Target, an SSI family serine proteinase inhibitor from Streptosporangium: MIPPWGPTVGGPYIKRLTLTVSRPGGVRTVWLGCGPTSGTHPRGEEACALLIRAQGDPARVGPLSWAACPQRYDPVAASATGTWNGRPIRYQRTFSNQCELRAETGVIFSF

Starting antibody Fv, numbered sequentially along each chain (H: heavy, L: light; unprefixed residues are the target's): VH: QVQLQESGPGLVAPSQSLSITCTVSGFSLTDNVVNWVRQPPGKGLEWLGMIAYDGQAFYNSALKSRLSISKDNSKSQVFLKMNSLHTDDTARYYCARKQMHALDYWGQGTTLTVSS VL: DIVLTQSPASLSASVGETVTITCRASGNIDYRLAWYQQKQGKSPQLLVYYSWRLADGVPSRFSGSGSGTQYSLKINSLQPDDFGSYYCQHHENLVLTFGGGTKLEIK

In silico complex, binder last:
Amino acid sequence: MIPPWGPTVGGPYIKRLTLTVSRPGGVRTVWLGCGPTSGTHPRGEEACALLIRAQGDPARVGPLSWAACPQRYDPVAASATGTWNGRPIRYQRTFSNQCELRAETGVIFSF
Amino acid sequence: QVQLQESGPGLVAPSQSLSITCTVSGFSLTDNVVNWVRQPPGKGLEWLGMIAYDGQAFYNSALKSRLSISKDNSKSQVFLKMNSLHTDDTARYYCARKQMHALDYWGQGTTLTVSS
Amino acid sequence: DIVLTQSPASLSASVGETVTITCRASGNIDYRLAWYQQKQGKSPQLLVYYSWRLADGVPSRFSGSGSGTQYSLKINSLQPDDFGSYYCQHHENLVLTFGGGTKLEIK
């Protein structure tokens, strides 16, 4: 995505996501900017490190551990929308429980 | 070590009911989801349903009206019941453990033949 | 519900060849795809999960890749023990779905 002023010589493309977690008890939303880290995410530096390796796509983080989660069904929905170096990000996924969300995405949705 | 083993009647007449038992070891049914999958002779795999750790069951929508999955945590057993059998239900029936989004351990399967 | 379409349905290859099997999903599945090997008369065995992660004990000549709706399983340097059937699988929204399978036969 190009900013409305056109391409900026010497200026960075933005790495900014709005992150949402939806549980039966409610919806929580934070925003996160990376390179440098900014926003309302409580573990923003760690989340940015994961997202940078995943090129802004939470699905590319992948399982951080296998077989570690109890198979409790307690669904949680996670989404990420925004832009990453001019590329739009749209991520939406429902997990069987918080442990699987953490296992597949690290701390990105830990808020 | 994780193991699953299916046992069933082998041969059943049409219109009767199927009851297959999956006995598990090496993991707890209170912490794990078990799935049922069948495979007709010479054909592919068809998911039938699953039972979650809390006893809630979920089914293949095409078969839901004929299926029932239950379990006994203390006996480490999962049960598959299918009513109103037809010859098309002839298949090998497997139970398998779900981990994340995959089935990491499978039983050896038990063959059901539906024939007059 | 997601529908998985595998191709080819069957293929013949020689020991030492490299083969690729594909799985197309009817919608975006974000890497939530597994691959299974089933040898004649045996139960399926998990090879790959999350599109690209090898299950424990699976030789590195197996690899998975893909994104969005298009996924592949690659087998380098086929061994005699690799012949059999291969299935892709997706799980989401309390639904689990298999592809139609690919039979890999010795040429």

All structures and binding outcomes below were predicted computationally, and none was measured in an assay.

## Design 1

H:Q99I + H:D104L + L:Y50D replaced three contact residues. H:Gln99 and H:Asp104 lay against target Trp66, the glutamine also hydrogen-bonding to the Ala67 backbone. L:Tyr50 covered Gly62, Pro63 and Glu104 and hydrogen-bonded to Arg93 and the Ala59 backbone. Relative to the starting Fv, the predicted outcome was a loss. No reliable complex emerged, although a short aspartate seemed unlikely to replace the tyrosine's broad contact.

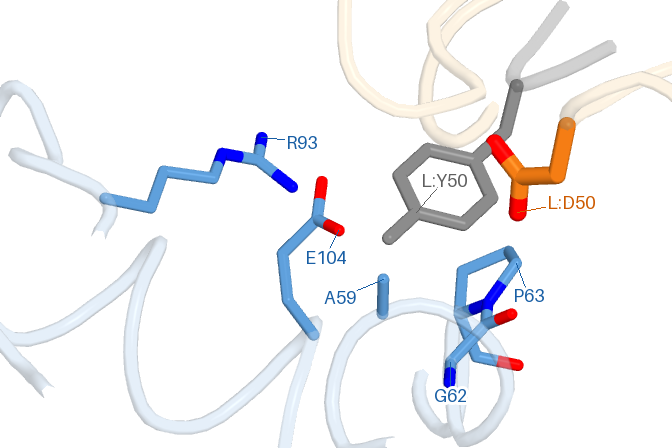
L:Y50D near Ala59, Gly62, Pro63, Arg93 and Glu104, with the old side chain gray, the new one orange and target residues blue. Here and below, any dashes link polar atoms that lie close in one sampled model; the text follows the consensus of the predictions, so the two can differ.

## Design 2

L:N93V altered a CDR-L3 asparagine that made no consistent target contact. Compared with the starting Fv, the computed effect on binding was positive, and this design became the current lead. L:Val93 settled against target Tyr73 and Thr94. The added nonpolar contact apparently outweighed the loss of the hydrogen bond between L:Tyr50 and target Arg93.

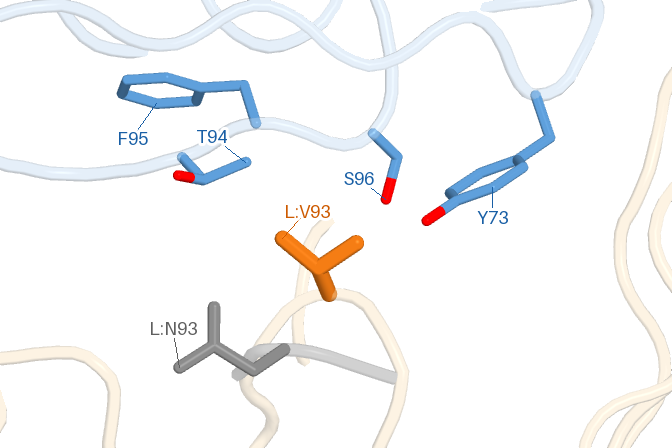
L:N93V near target Tyr73, Thr94, Phe95 and Ser96.

## Design 3

In H:F58Y + H:M100R + L:R32E + L:Y49V, the original H:Phe58 touched Tyr73, H:Met100 touched Ala103 and Glu104, and L:Tyr49 covered Pro63 and Trp66. L:Arg32 lay against the like-charged Arg93 but formed a salt bridge with Glu104. The combination produced much weaker predicted binding, with no dependable pose. Reversing the charge near Glu104 and removing a ring from Trp66 were both plausible causes.

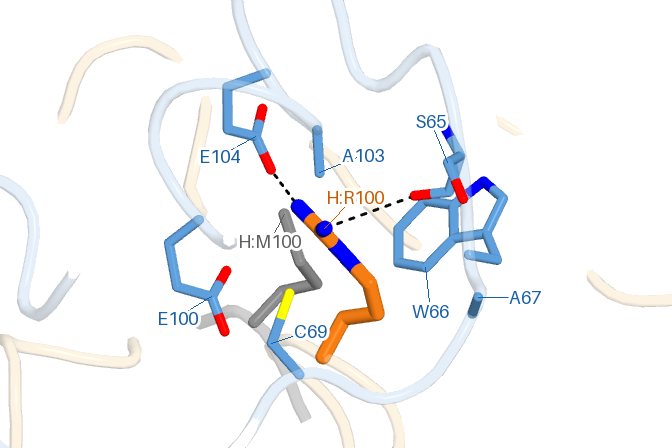
H:M100R near target Trp66, Glu100, Ala103 and Glu104.

## Design 4

H:F58M + L:Y50W + L:E92F + L:V93I changed both residues contacting Tyr73 from these positions, H:Phe58 and L:Val93. L:Tyr50 lay over Gly62 and Pro63 and bonded to the Ala59 backbone, while L:Glu92 grazed Arg93 and Thr94. In the prediction, the set appeared to compromise binding severely. Its placement was uncertain, but the larger light-chain side chains may have crowded the interface.

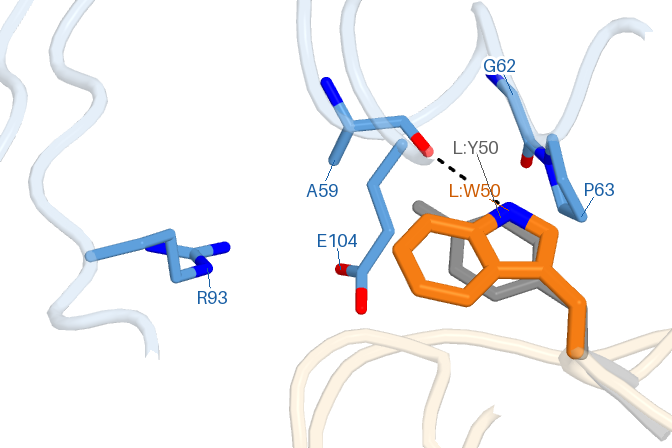
L:Y50W near target Ala59, Gly62 and Pro63.

## Design 5

H:Y53D + H:M100L replaced a tyrosine resting on Gln71 and Arg72 and a methionine resting on Ala103 and Glu104. When introduced into the current lead, the pair improved predicted binding and was retained. H:Asp53 stayed beside Arg72, while H:Leu100 met Pro63, Trp66 and Glu100. Complementary charge at the first site or hydrophobic contact at the second could have explained the gain.

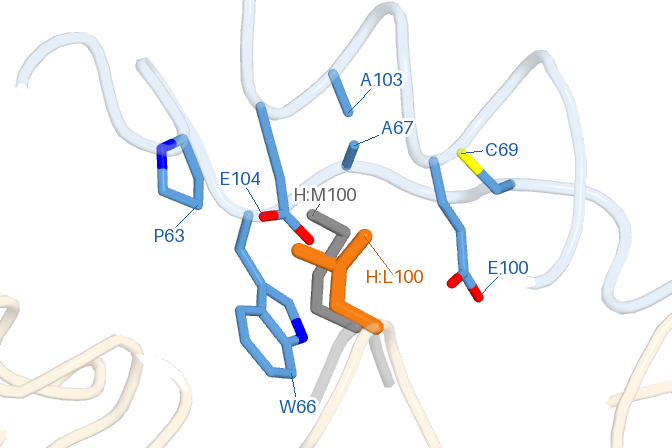
H:M100L near target Pro63, Trp66, Glu100, Ala103 and Glu104.

## Design 6

H:L100I + L:D30L + L:Y50N altered the leucine contacting Pro63, Trp66 and Glu100, an aspartate that touched Ala59 and formed a salt bridge with Arg93, and the tyrosine spanning Ala59, Gly62, Pro63 and Glu104. In silico, affinity fell sharply, and no trustworthy arrangement was found. Losing a charge pair and an aromatic contact together may have been responsible, as may the different branching of isoleucine.

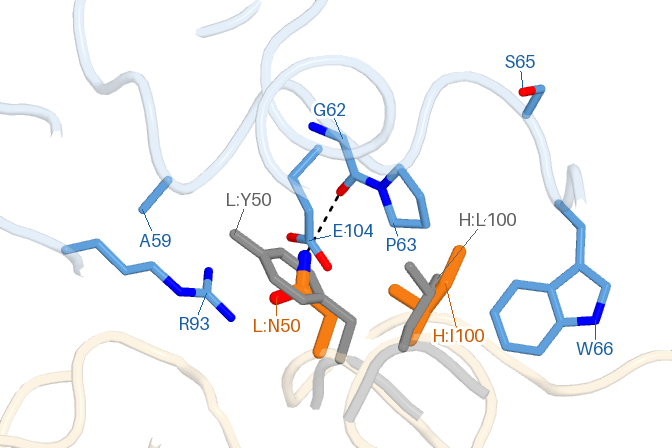
H:L100I + L:Y50N near target Ala59, Pro63, Trp66 and Glu104.

## Design 7

L:Y49F + L:Y50N changed adjacent tyrosines, the first covering Pro63 and Trp66 and the second spanning Ala59, Gly62, Pro63 and Glu104. The predicted outcome against the current lead was a loss. L:Phe49 kept its contacts, whereas L:Asn50 retained only Pro63 and lacked the Ala59 backbone bond, making it the likelier cause. L:Trp52 replaced L:Tyr31 against Arg60, and L:Leu46 left Trp66.

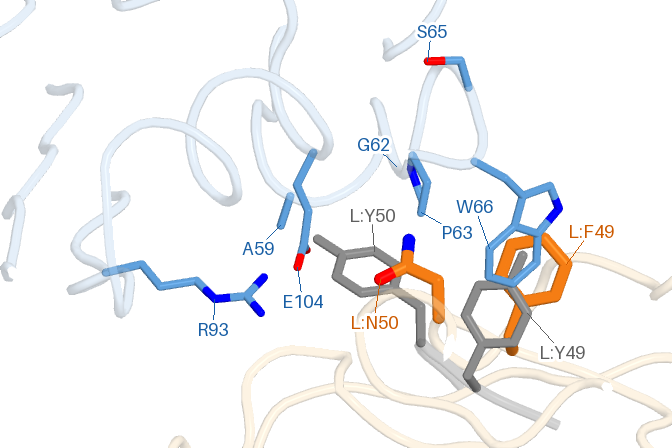
L:Y49F + L:Y50N near target Ala59, Gly62, Pro63 and Trp66.

## Design 8

Before H:D31Y + L:D30N + L:Y31R, H:Asp31 shared a backbone hydrogen bond with Gln71, L:Asp30 paired with Arg93, and L:Tyr31 lay against Ala59 and Arg60. The computed effect on binding was strongly negative. No pose could be assigned with confidence, but removing an acid and adding a base near two target arginines probably worsened the charge match.

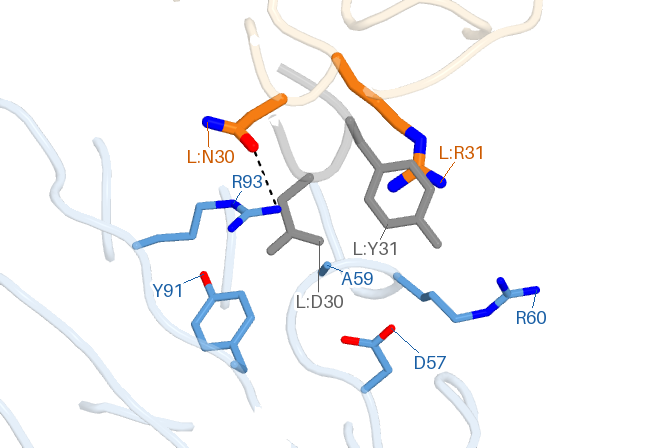
L:D30N + L:Y31R near target Asp57, Ala59, Arg60 and Arg93.

## Design 9

H:Q99I alone replaced the glutamine that contacted Trp66 and hydrogen-bonded to the Ala67 backbone. It left predicted binding essentially unaltered and was not kept. H:Ile99 lay against both residues, so nonpolar contact apparently compensated for the missing bond. This suggested that H:Q99I was not by itself responsible for the loss in design 1.

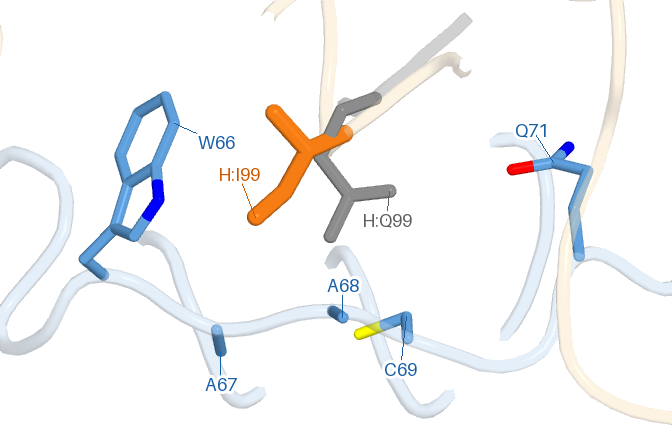
H:Q99I near target Trp66, Ala67 and Ala68.

## Design 10

L:R53I replaced a CDR-L2 arginine that lay against Pro63 and hydrogen-bonded to its backbone. The mutation appeared neutral in the prediction, and the current lead stood. L:Ile53 only brushed Pro63, implying that the arginine's contacts had contributed little net benefit.

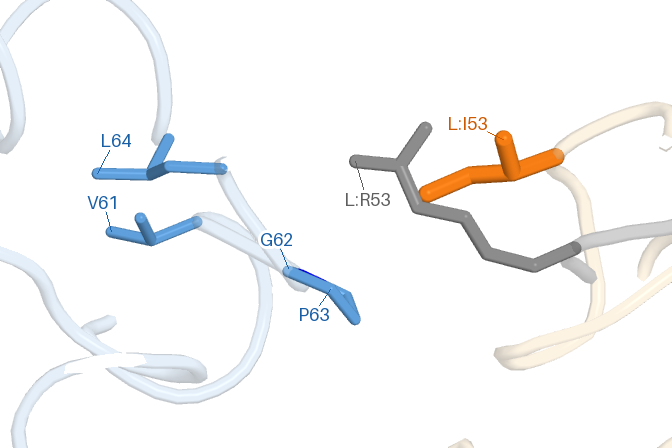
L:R53I near target Val61, Gly62, Pro63 and Leu64.

## Design 11

In H:N32Y + H:V33S + L:A55L, the original H:Asn32 grazed Gln71, H:Val33 rested against it, and L:Ala55 had no stable contact. Introducing these mutations improved modelled binding, and they were carried forward. H:Tyr32 and H:Ser33 touched the target only lightly, but L:Leu55 reached Trp66 and L:Tyr49 gained a hydrogen bond to its backbone. Fuller enclosure of Trp66 may have outweighed the lost salt bridge between L:Asp30 and Arg93.

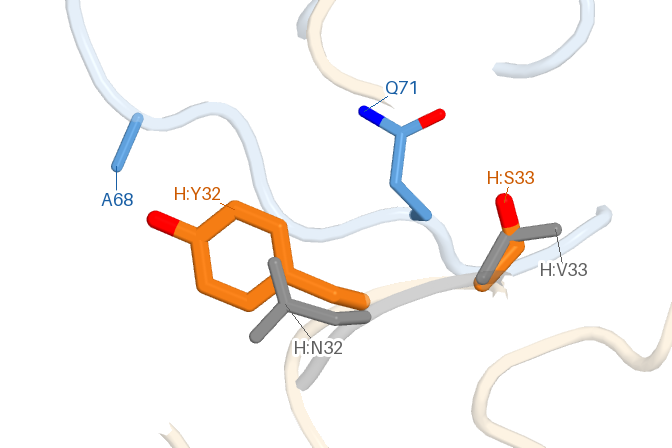
H:N32Y + H:V33S near target Ala68 and Gln71.

## Design 12

H:Q99K + L:R32K + L:Y49F + L:V93Y changed two residues beside Trp66: H:Gln99, bonded to the Ala67 backbone, and L:Tyr49, bonded to the Trp66 backbone and touching Pro63. L:Arg32 lay against Arg93, and L:Val93 against Thr94. In silico, the set lowered affinity. Both backbone bonds disappeared, as did the hydrogen bond from H:Asp104 to Trp66. L:Phe49 left Pro63, L:Lys32 kept the like-charge proximity to Arg93 without the close contact, and L:Tyr93 added nothing new. These losses apparently exceeded the benefit of a restored L:Asp30 salt bridge.

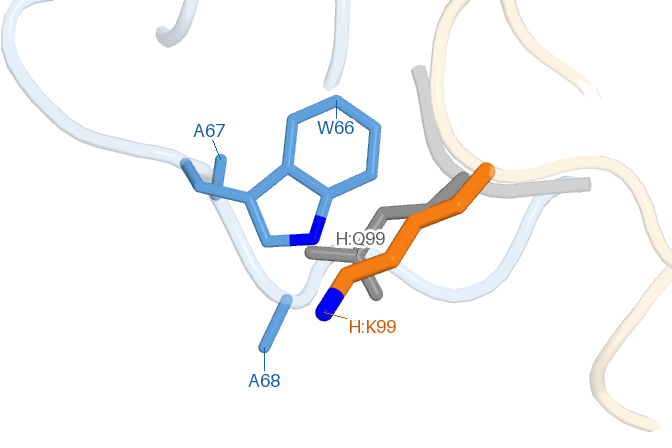
H:Q99K near target Trp66, Ala67 and Ala68.

## Design 13

L:Y31L + L:Y49L replaced tyrosines that covered Ala59 and Arg60, and Pro63 and Trp66, respectively, and hydrogen-bonded to Arg60 and the Trp66 backbone. The predicted outcome was a large loss, without a credible complex. Leucine preserved hydrophobicity but offered neither a flat ring nor a hydroxyl, which probably mattered at one or both sites.

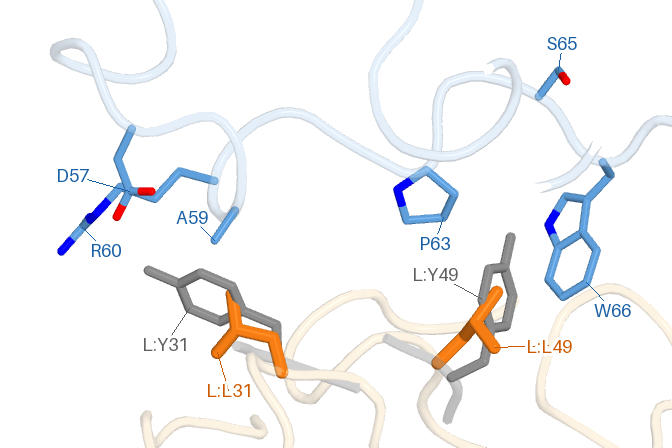
L:Y31L + L:Y49L near target Ala59, Arg60, Pro63 and Trp66.

## Design 14

Before H:D54I + H:H101T + H:D104I, H:Asp54 skimmed Tyr73, H:His101 hydrogen-bonded to Arg93, and H:Asp104 touched and hydrogen-bonded to Trp66. Against the current lead, the computed effect was positive, and all three were adopted. The isoleucines met Tyr73 and Trp66, while H:Thr101 only grazed Glu104. H:Asp31 and H:Asp53 formed salt bridges with Arg72, and H:Tyr32 reached Pro70, although L:Tyr49 lost its backbone bond. The target's aromatic rings seemed to suit aliphatic neighbours better than carboxylates.

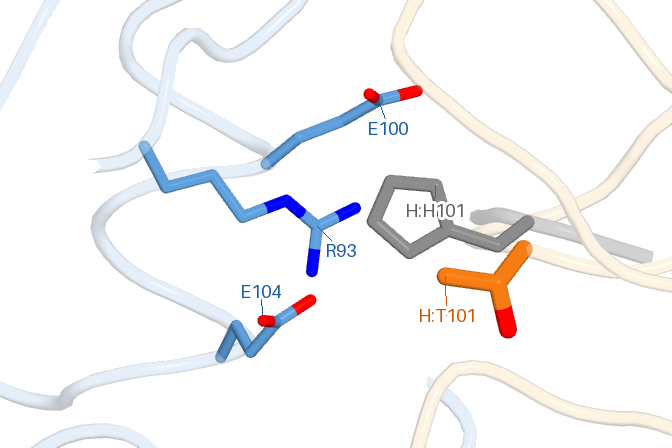
H:H101T near target Arg93, Glu100 and Glu104.

## Design 15

H:Y32R + L:R32Y + L:L55D replaced a tyrosine lying along Cys69, Pro70 and Gln71, an arginine touching Arg93 and salt-bridged to Glu104, and a leucine against Trp66. The combination produced far weaker predicted binding and no well-defined pose. Charges in place of two hydrophobic contacts, together with the lost salt bridge, offered a possible explanation.

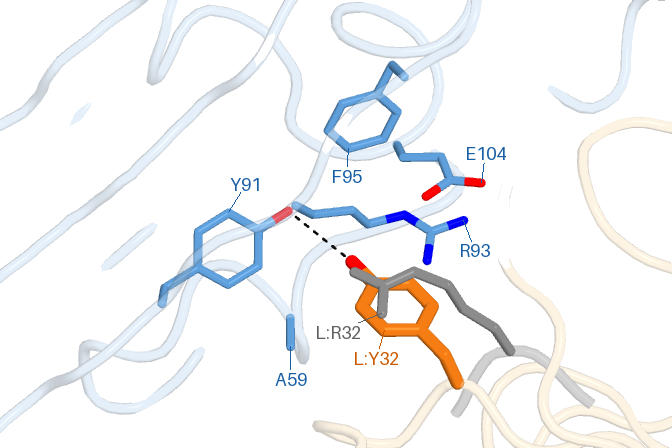
L:R32Y near target Tyr91, Arg93, Phe95 and Glu104.

## Design 16

In H:Q56L + H:A102Q + H:I104L + L:L94E, the original H:Gln56 brushed Tyr73, L:Leu94 rested on it, H:Ile104 contacted Trp66, and H:Ala102 had no steady partner. In the prediction, the set appeared to boost binding, and it became the current lead. H:Leu56 lay against Tyr73 and L:Glu94 hydrogen-bonded to it, plausibly satisfying both its ring and its polar character. H:Leu104 kept Trp66, which H:Gln102 grazed. H:Leu100 gained Glu100, Ala103 and a backbone bond to Gln71, while H:Asp53 and H:Lys98 lost salt bridges.

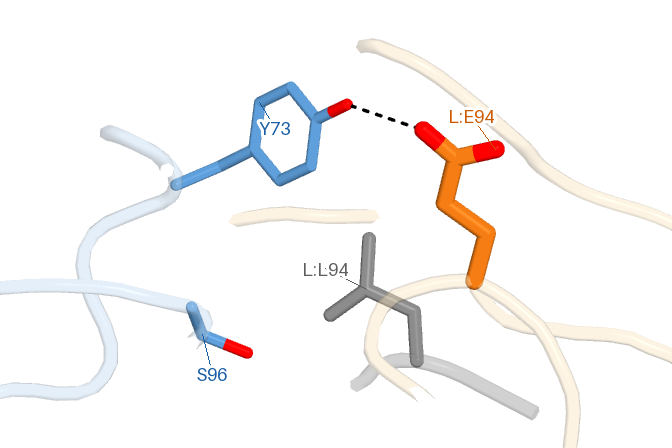
L:L94E near target Tyr73 and Ser96.

## Design 17

L:W52R + L:H91G + L:L96T replaced a tryptophan against Gly62, a histidine hydrogen-bonded to Arg93, and a leucine with no regular target contact. Introducing them improved predicted binding, and they were retained. None of the new residues touched the target consistently, so direct contacts did not explain the gain. A shift in fit may have helped: H:Ser33 bonded to Gln71, L:Arg53 bonded to the Val61 backbone, and L:Glu94 closed against Tyr73, while contacts with Glu100, Ala103 and Glu104 were lost.

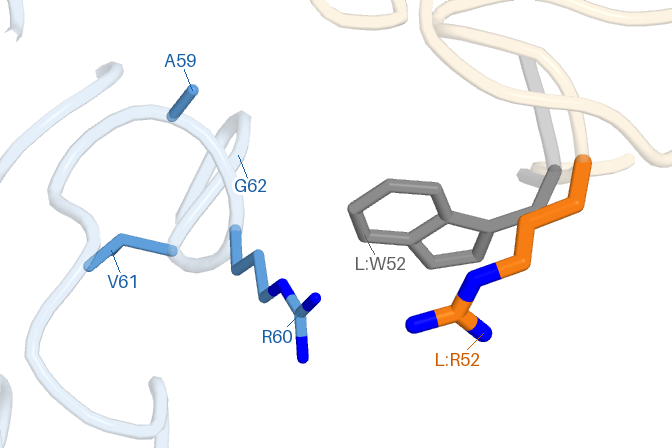
L:W52R near target Ala59, Arg60, Val61 and Gly62.

## Design 18

H:L56M + H:L100F + H:Q102Y altered H:Leu56 against Tyr73, H:Leu100 against Pro63 and Trp66, and H:Gln102 against Trp66. In silico, affinity was about the same, and the mutations were not kept. All of these contacts persisted, and H:Phe100 also reached Glu100 and Ala103. The extra contact may have been offset by lost hydrogen bonds from H:Tyr32 to Cys69 and from L:Tyr31 to Arg60.

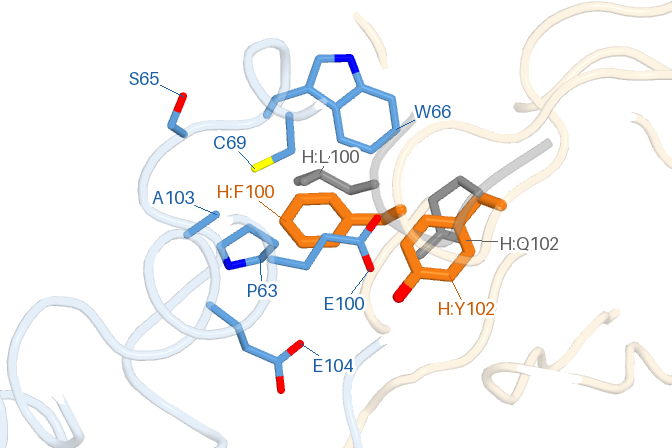
H:L100F + H:Q102Y near target Pro63, Trp66, Glu100 and Ala103.

## Final design and target preferences

Design 17 was the best overall, with a confidently modelled interface and far better predicted binding than the starting Fv.

Final sequence: VH: QVQLQESGPGLVAPSQSLSITCTVSGFSLTDYSVNWVRQPPGKGLEWLGMIADIGLAFYNSALKSRLSISKDNSKSQVFLKMNSLHTDDTARYYCARKQLTQLLYWGQGTTLTVSS VL: DIVLTQSPASLSASVGETVTITCRASGNIDYRLAWYQQKQGKSPQLLVYYSRRLLDGVPSRFSGSGSGTQYSLKINSLQPDDFGSYYCQHGEVEVTTFGGGTKLEIK

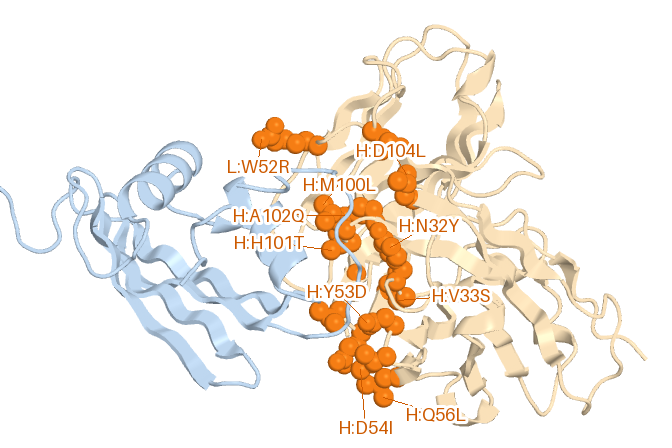
The final complex, with the target pale blue, the binder pale orange and side chains differing from the start as orange spheres.

The predictions favored hydrophobic enclosure of two target aromatics. Trp66 was surrounded by leucines at H:100, H:104, L:46 and L:55, together with L:Tyr49 and the glutamines at H:99 and H:102. Tyr73 was met by H:Ala52, H:Ile54, H:Leu56, H:Phe58 and L:Val93, with a hydrogen bond from L:Glu94. Of the retained mutations, only L:N93V was tested alone.

Between these residues, the Cys69 to Arg72 segment suited H:Tyr32, a small hydrogen-bonding side chain at H:33, and aspartates at H:31 and H:53 near Arg72. The Ala59 to Pro63 segment favored tyrosines at L:31, L:49 and L:50, which offered both rings and hydroxyls. H:99 and L:53 each tolerated isoleucine without a predicted gain.

The predictions argued against replacing those light-chain tyrosines, L:Asp30 or L:Arg32, despite the last residue's proximity to target Arg93. They also argued against adding charges beside Trp66 or a positive charge near Arg60. Every design making such a change fared worse, although each carried other mutations, so the individual penalties remained inferences.